Designing a minibinder against a Pseudomonadota nucleotidyltransferase domain-containing protein

Target sequence: MIAEGQAIGEYLEHAAALQKSVSAKLRAGPPTLTQAEMDALRYEITDAVDDLRGERSAPELLAIGAMLYPRLAELALRGRGRWSGVGKWTPRLLAEEDHTLGDRFDTAFRALFAASQPGPVIALAESELTPHGGRLFEGDRRTAPPDWRA

Starting binder, 68 residues: DDDDDEAMEEFEELLEQLKELKKKVKKAGGSSEEVKPLLKRLRPLIEIFEMMMESELSSILRRRRRRR

Modelled complex:
């Protein structure tokens, strides 16, 4: 009987159709962030950058950086209309979008984590905020949606 | 008719189809030379789609926009 050969052929066609669907979703990117969502990211990043500028111990810089890294990567990717990710996908997606962007994230966050030098991360954050209106400051922070944090 | 609910349903359907197809291919002939390239193609697609689902689900849950 050749029933399994026919089933494998059907599986190949189905996989090709699914691959097309997944590729289309990847190319299309995620739904555009609403202005409220973008402002919430900008506010979080601005707040974390302000924390990095203060007099901080190395453990405090580590904690701030650990919270900032995924948020800044999300801004960078979603701001470019690309999917953001978690864990190991974050550096992969950054490098796939722009190898220079990926290298800058790696270099900046290594300086923060390994050498307690927040300068490169601060500069990276400011450059990634610029296309979206820059820092979201004390006056603008009052317009950030409170339910974002709930 | 909420965009978040529709997008989530589409992602769930595609992920389910990918997982079901992977199971069928694995059961039908994991030793076949035809099946190995297909599994190699399917696994990364499932990984990417799970990542996209997790990212979108987290965004929806933070917004708490659950509409019927």

Every structure and every effect on binding described here comes from a computer prediction, not from a measurement.

The first mutant, L21M+A28V+L45Q+S59H, ranks far worse than the starting design, our initial reference. It cannot be placed reliably on the target, so only the old contacts offer clues. The binder's Leu21 lies against target Tyr11, His14, Ala15 and Leu18, its Ala28 against Tyr11, and its Leu45 against Gln19 and Val22, while Ser59 just grazes Glu37. A polar glutamine at 45 may weaken this hydrophobic packing, but the four mutations cannot be separated.

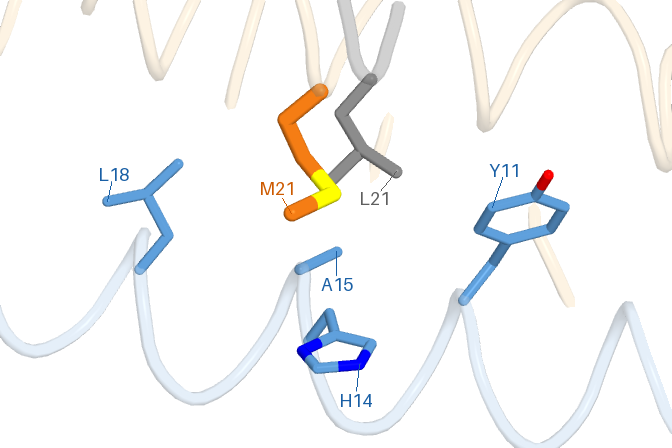
L21M beside target Tyr11, His14, Ala15 and Leu18, with the old side chain in gray, the new one in orange and target residues in blue. In every panel, a dashed line is a polar contact in that particular model; the discussion ignores those that don't recur across predictions.

K24G+R62A also ranks much lower, and its binding mode is uncertain. In the reference, binder Lys24 rests on target Tyr11, and binder Arg62 forms a salt bridge with Glu74, though near the positive Arg71. The mutations strip away both interactions, and glycine may also loosen the first helix.

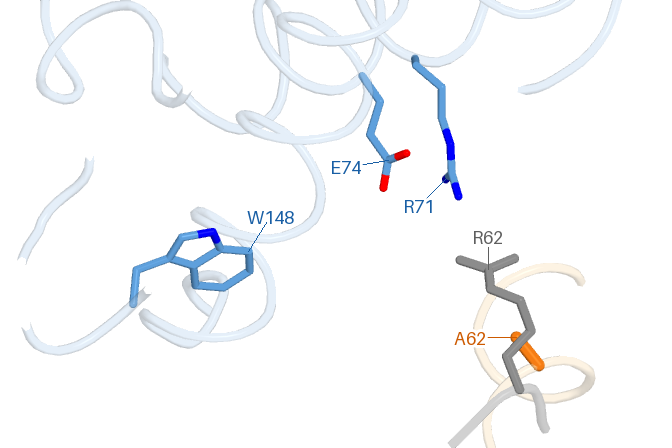
R62A with target Arg71, Glu74 and Trp148.

F11Y leaves the ranking about where it was. Tyrosine touches target Lys25 and Trp83 just as phenylalanine does, and its added hydroxyl seems to bring nothing. The starting design remains the reference.

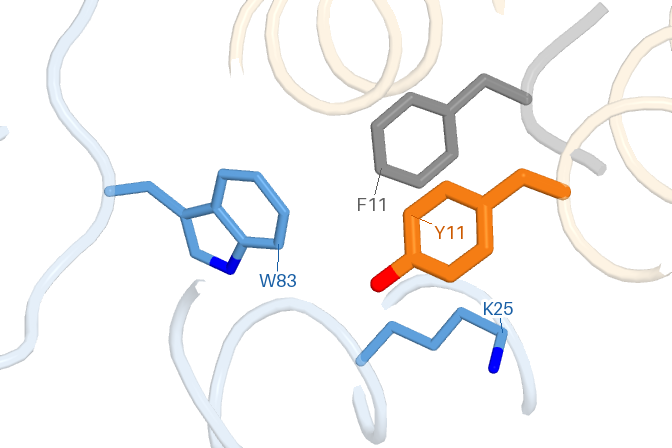
F11Y with target Lys25 and Trp83.

For L21Y+L38V+M52E+E56K, the predicted effect is strongly negative, with no dependable complex to inspect. Binder Leu21 and Leu38 normally flank target Tyr11, Met52 covers Leu26 and Trp83, and Glu56 sits by Pro31. A bulky ring at 21 or a charge at the hydrophobic position 52 could each be costly, though neither is tested alone.

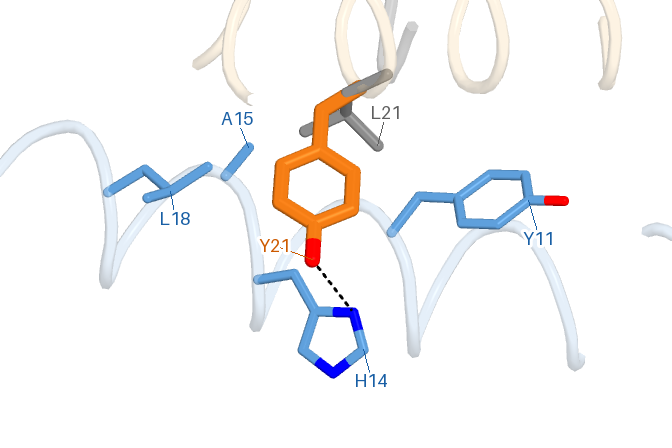
L21Y with target Tyr11, His14, Ala15 and Leu18.

R41Q+E47F+R63K+R64V ranks below the reference, and where it would sit is unclear. Three of the replaced binder residues make polar contacts: Arg41 hydrogen-bonds to target Gln19, Glu47 pairs with Lys88 while touching Trp89, and Arg63 pairs with Glu37. Arg64 has no consistent partner. Phenylalanine cannot keep the salt bridge at 47, and the shorter side chains at 41 and 63 may not reach their partners.

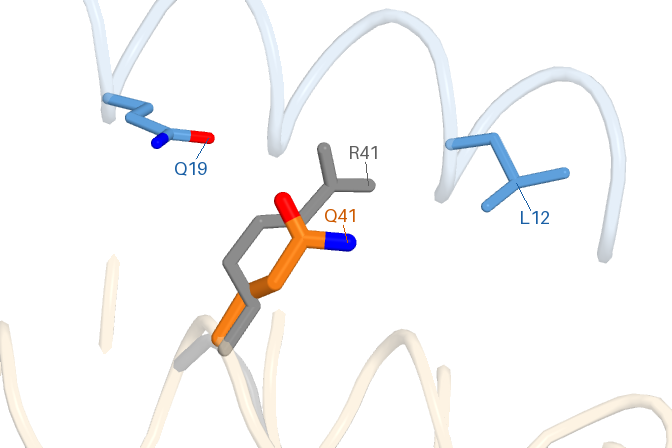
R41Q, laid onto the earlier design's pose, with target Leu12 and Gln19.

E10K+R41Q ranks worse as well, again without a trustworthy placement. Binder Glu10 forms a salt bridge with target Lys25, so a lysine here would swap attraction for repulsion. R41Q appears in both this mutant and the previous one, which casts suspicion on changing the partner of target Gln19 without proving it harmful.

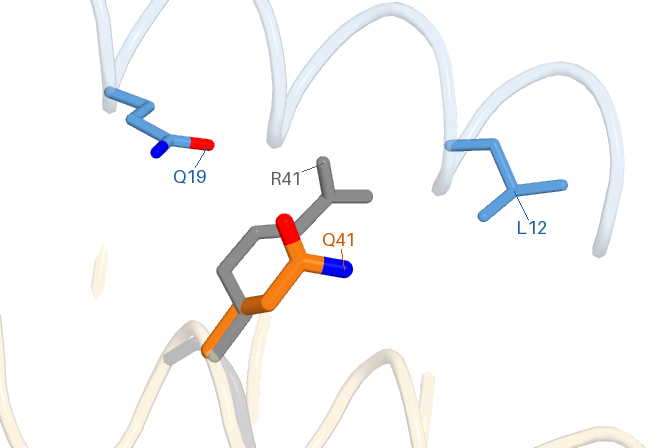
R41Q with target Leu12 and Gln19, the mutant overlaid on the earlier design's pose.

S55E ranks higher. The serine, in the binder's second helix, offers only a hydrogen bond to target Ser84. Glutamate keeps a bond to that residue, adds hydrogen bonds to the backbone of Ser84 and Gly85, lies against Trp83 and forms a salt bridge with Arg78. Loop backbone amides and a nearby arginine are natural partners for a carboxylate, which probably explains the gain. This mutant becomes the reference.

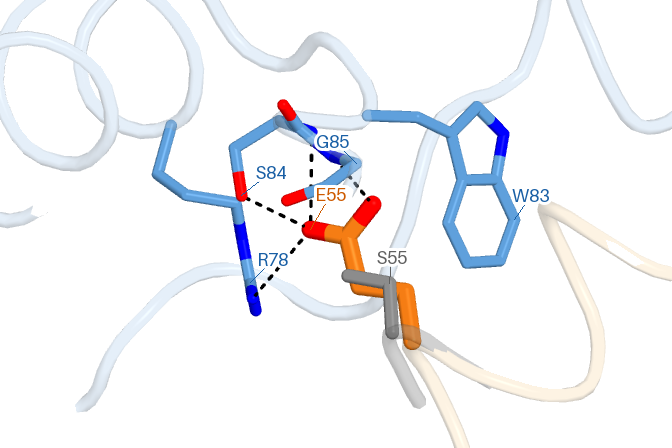
S55E with target Arg78, Trp83, Ser84 and Gly85.

On that background, F11L+L18I+E56V+S59Q has a positive predicted effect. In the binder's first helix, Leu11 keeps target Lys25 but lets go of Trp83, and Ile18 retains the contact with the target's Leu18. In the second, Val56 settles against Trp83, which the glutamate only brushed. Gln59 reaches farther than serine, hydrogen-bonding to Arg78 and the backbone of Pro31.

Elsewhere, binder Ala7, Ile48 and Arg63 gain contacts with target Pro31, Val22 and Thr32, respectively, while binder Leu21, Glu47 and Phe49 lose theirs with Leu18, Trp89 and Lys25. The better chemical match at 56 and 59 is a plausible explanation, but the credit belongs to the set, and all four mutations are carried forward.

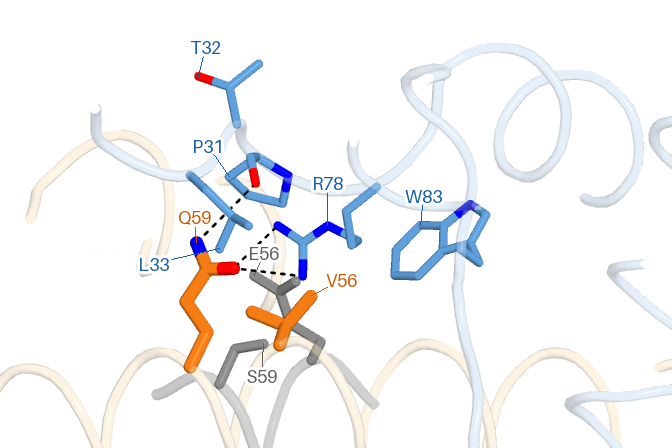
S59Q and E56V with target Pro31, Thr32, Leu33, Arg78 and Trp83.

With L38Q, the design ranks far lower. Leucine bridges target Tyr11 and Leu12, whereas glutamine touches only Leu12. Binder Leu42 also slips off target Ala15 and binder Leu14 off Ser21, although Met51 picks up Trp83. Because this is a lone mutation, it is good evidence that a polar amide suits this hydrophobic patch poorly.

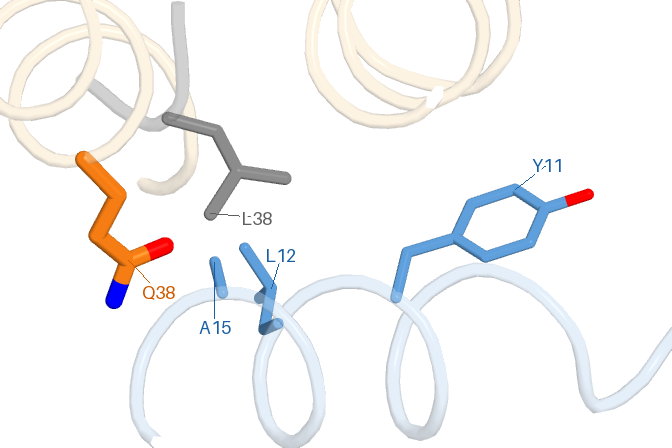
L38Q with target Tyr11, Leu12 and Ala15.

L14M+L42Y ranks much worse than the reference too. Binder Met14 stays with target Ser21 but loses the leucine's contact with Lys25, and Tyr42 still meets Ala15. The tyrosine may be too large for its place, but such modest contact changes do not explain so steep a drop.

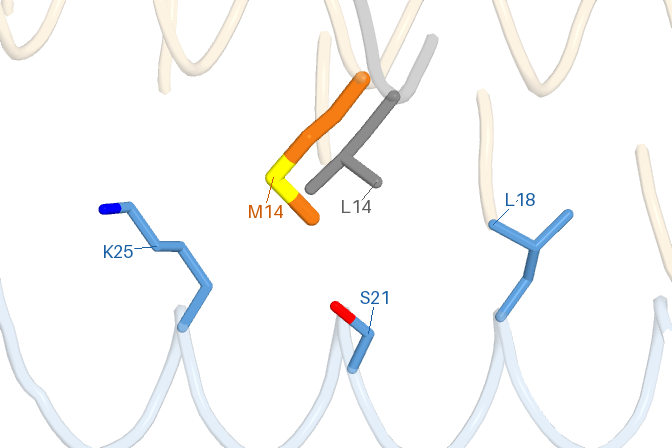
L14M with target Leu18, Ser21 and Lys25.

The predicted effect of F49Y+M51H is heavily negative, and the binder's position becomes uncertain. In the reference, Phe49 leans on target Val22, and Met51 fits against Gly85, Trp89 and Leu93. Both mutations bring polar groups to largely nonpolar surfaces, and histidine lacks methionine's flexibility. Either could be responsible.

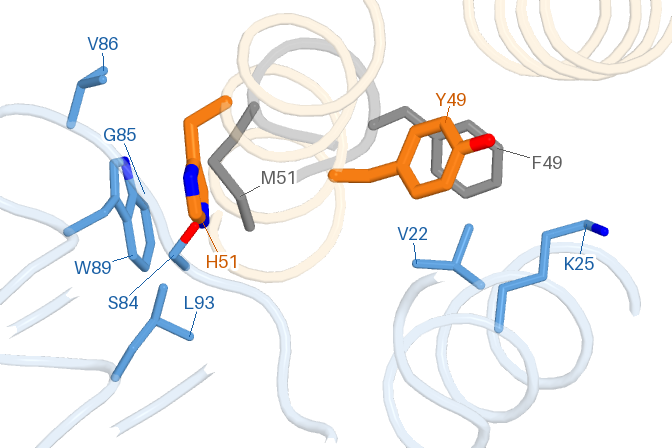
M51H and F49Y with target Val22, Lys25, Ser84, Gly85, Val86, Trp89 and Leu93.

D3E makes no appreciable difference to the ranking. Near the binder's N-terminus, the longer glutamate reaches target Pro31 more fully than aspartate, while binder Leu42 loses touch with Ala15. The charge is unchanged, and the mutation is not kept.

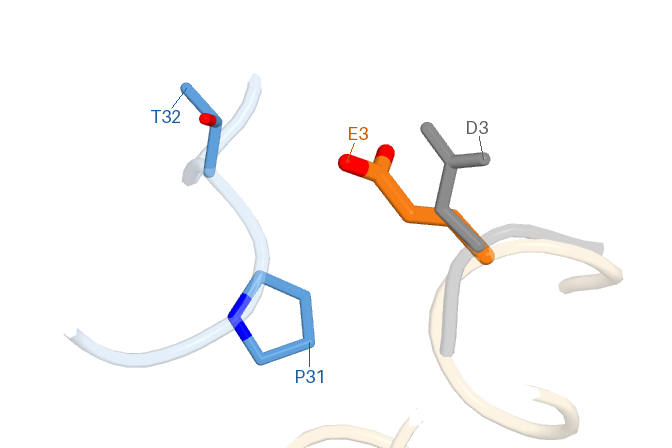
D3E with target Pro31 and Thr32.

L38Q+F49W ranks far below the reference and yields no reliable arrangement of the two chains. It puts glutamine back at the site facing target Tyr11 and Leu12, and a larger ring at the site facing Val22. Since L38Q is very damaging by itself, we learn little about the tryptophan.

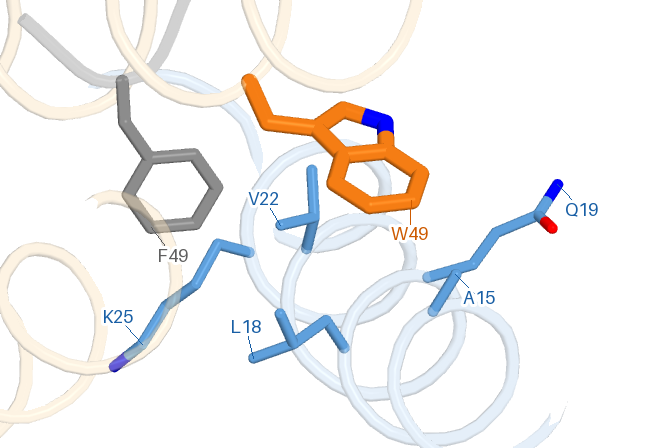
F49W with target Ala15, Leu18, Gln19, Val22 and Lys25.

K24R+F49M ranks far better. Both binder positions keep their partners, Arg24 with target Tyr11 and Met49 with Val22. The new contacts appear along the first helix, where binder Leu14 meets target Val22, Leu21 regains target Leu18, and Ala28 touches Tyr11. A flexible methionine may let the helices settle more closely than a rigid ring does, and arginine offers a broad, flat group to the tyrosine. Their shares of the gain are unknown, and both enter the new reference.

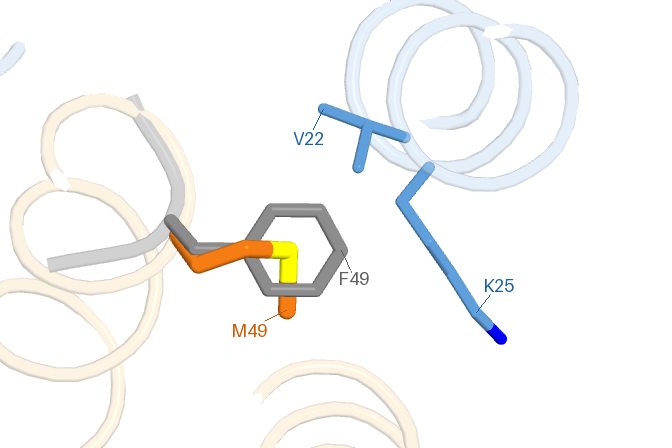
F49M with target Val22 and Lys25.

S32K+E34Y+R41S+M49Q has a large negative predicted effect, leaving no credible binding mode. Binder Ser32 is a loop residue without a regular partner, and Glu34 sits near the similarly charged target Glu4, so neither has an obvious interaction to lose. Likelier causes are a serine at 41 too short to reach target Gln19 and a polar glutamine at 49 facing Val22.

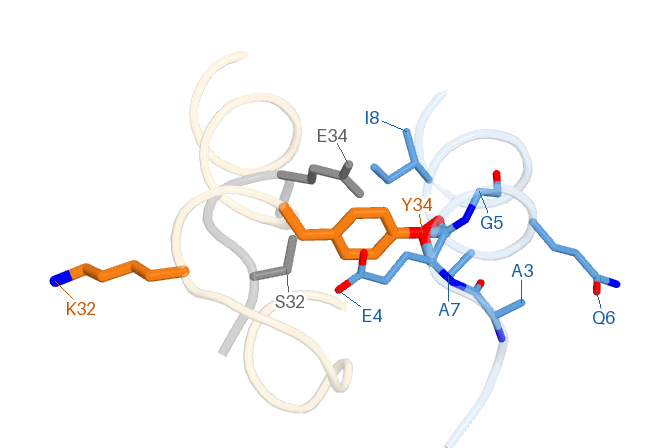
E34Y and S32K with target Ala3, Glu4, Gly5, Gln6, Ala7 and Ile8.

D4W+A28Y+E34H+L38V ranks about level with the reference, which stays in place. Binder Trp4 spreads over target Pro30, Pro31 and Arg78, and Tyr28 extends beyond Tyr11 to Glu4, Ala7 and Ile8. His34 replaces the charge repulsion with a hydrogen bond to Glu4. Val38, unlike glutamine, holds both Tyr11 and Leu12, suggesting that hydrophobicity matters more there than exact size.

Meanwhile, binder Gln59 trades its bonds to target Pro31 and Arg78 for one to Glu37. Binder Gln17 leaves target Leu18 as Leu45 reaches it, and binder Asp3 meets Pro31. Gains and losses may cancel, but in any case the added bulk brings no predicted benefit.

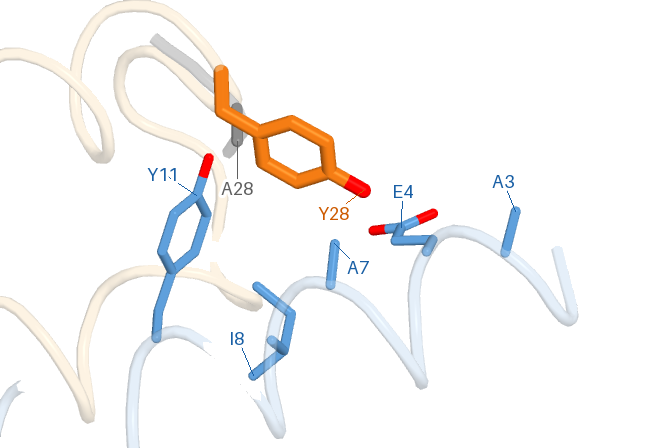
A28Y with target Ala3, Glu4, Ala7, Ile8 and Tyr11.

The best design overall is therefore F11L+L18I+K24R+F49M+S55E+E56V+S59Q. It ranks far above the start, and its interface is predicted with confidence.

Final sequence: DDDDDEAMEELEELLEQIKELKKRVKKAGGSSEEVKPLLKRLRPLIEIMEMMMEEVLSQILRRRRRRR

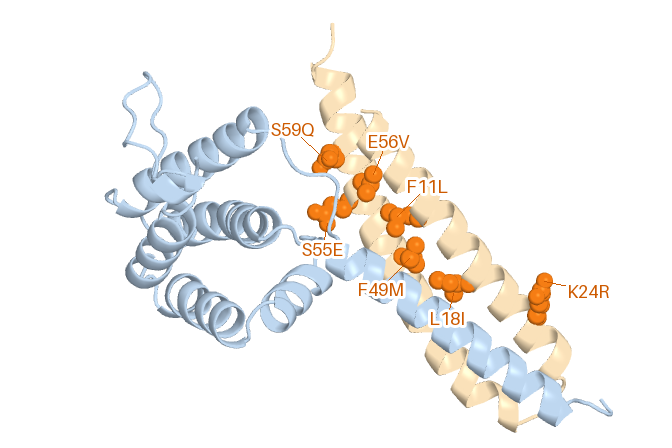
The whole final complex, with the target in pale blue, the binder in pale orange and side chains that differ from the start as orange spheres.

The predictions favor a binder that lays hydrophobic side chains along the target helix running through Tyr11, Leu12, Ala15, Leu18 and Val22. The best design does this with leucines at binder positions 14, 21, 38, 42 and 45, isoleucine at 18, methionine at 49, and Arg24 and Val25 beside the tyrosine. Binder Ile48, Met51, Met52 and Val56 continue the nonpolar surface across target Leu26, Trp83, Trp89 and Leu93.

Around that core, the predictions favor well-matched polar groups. The clearest case is glutamate at binder position 55, facing target Arg78 and the Ser84 and Gly85 backbone. With less direct evidence, they support Gln59 near target Pro31 and Arg78, and keeping binder Glu10, Arg41, Arg62 and Arg63 opposite Lys25, Gln19, Glu74 and Glu37.

The thing to avoid most clearly is glutamine at 38. Polar replacements at 45, 49, 51 and 52, and tyrosine at 21 or 42, also look unfavorable, though they appear only alongside other mutations. Extra contacts at the edges of the interface are not enough by themselves to improve predicted binding.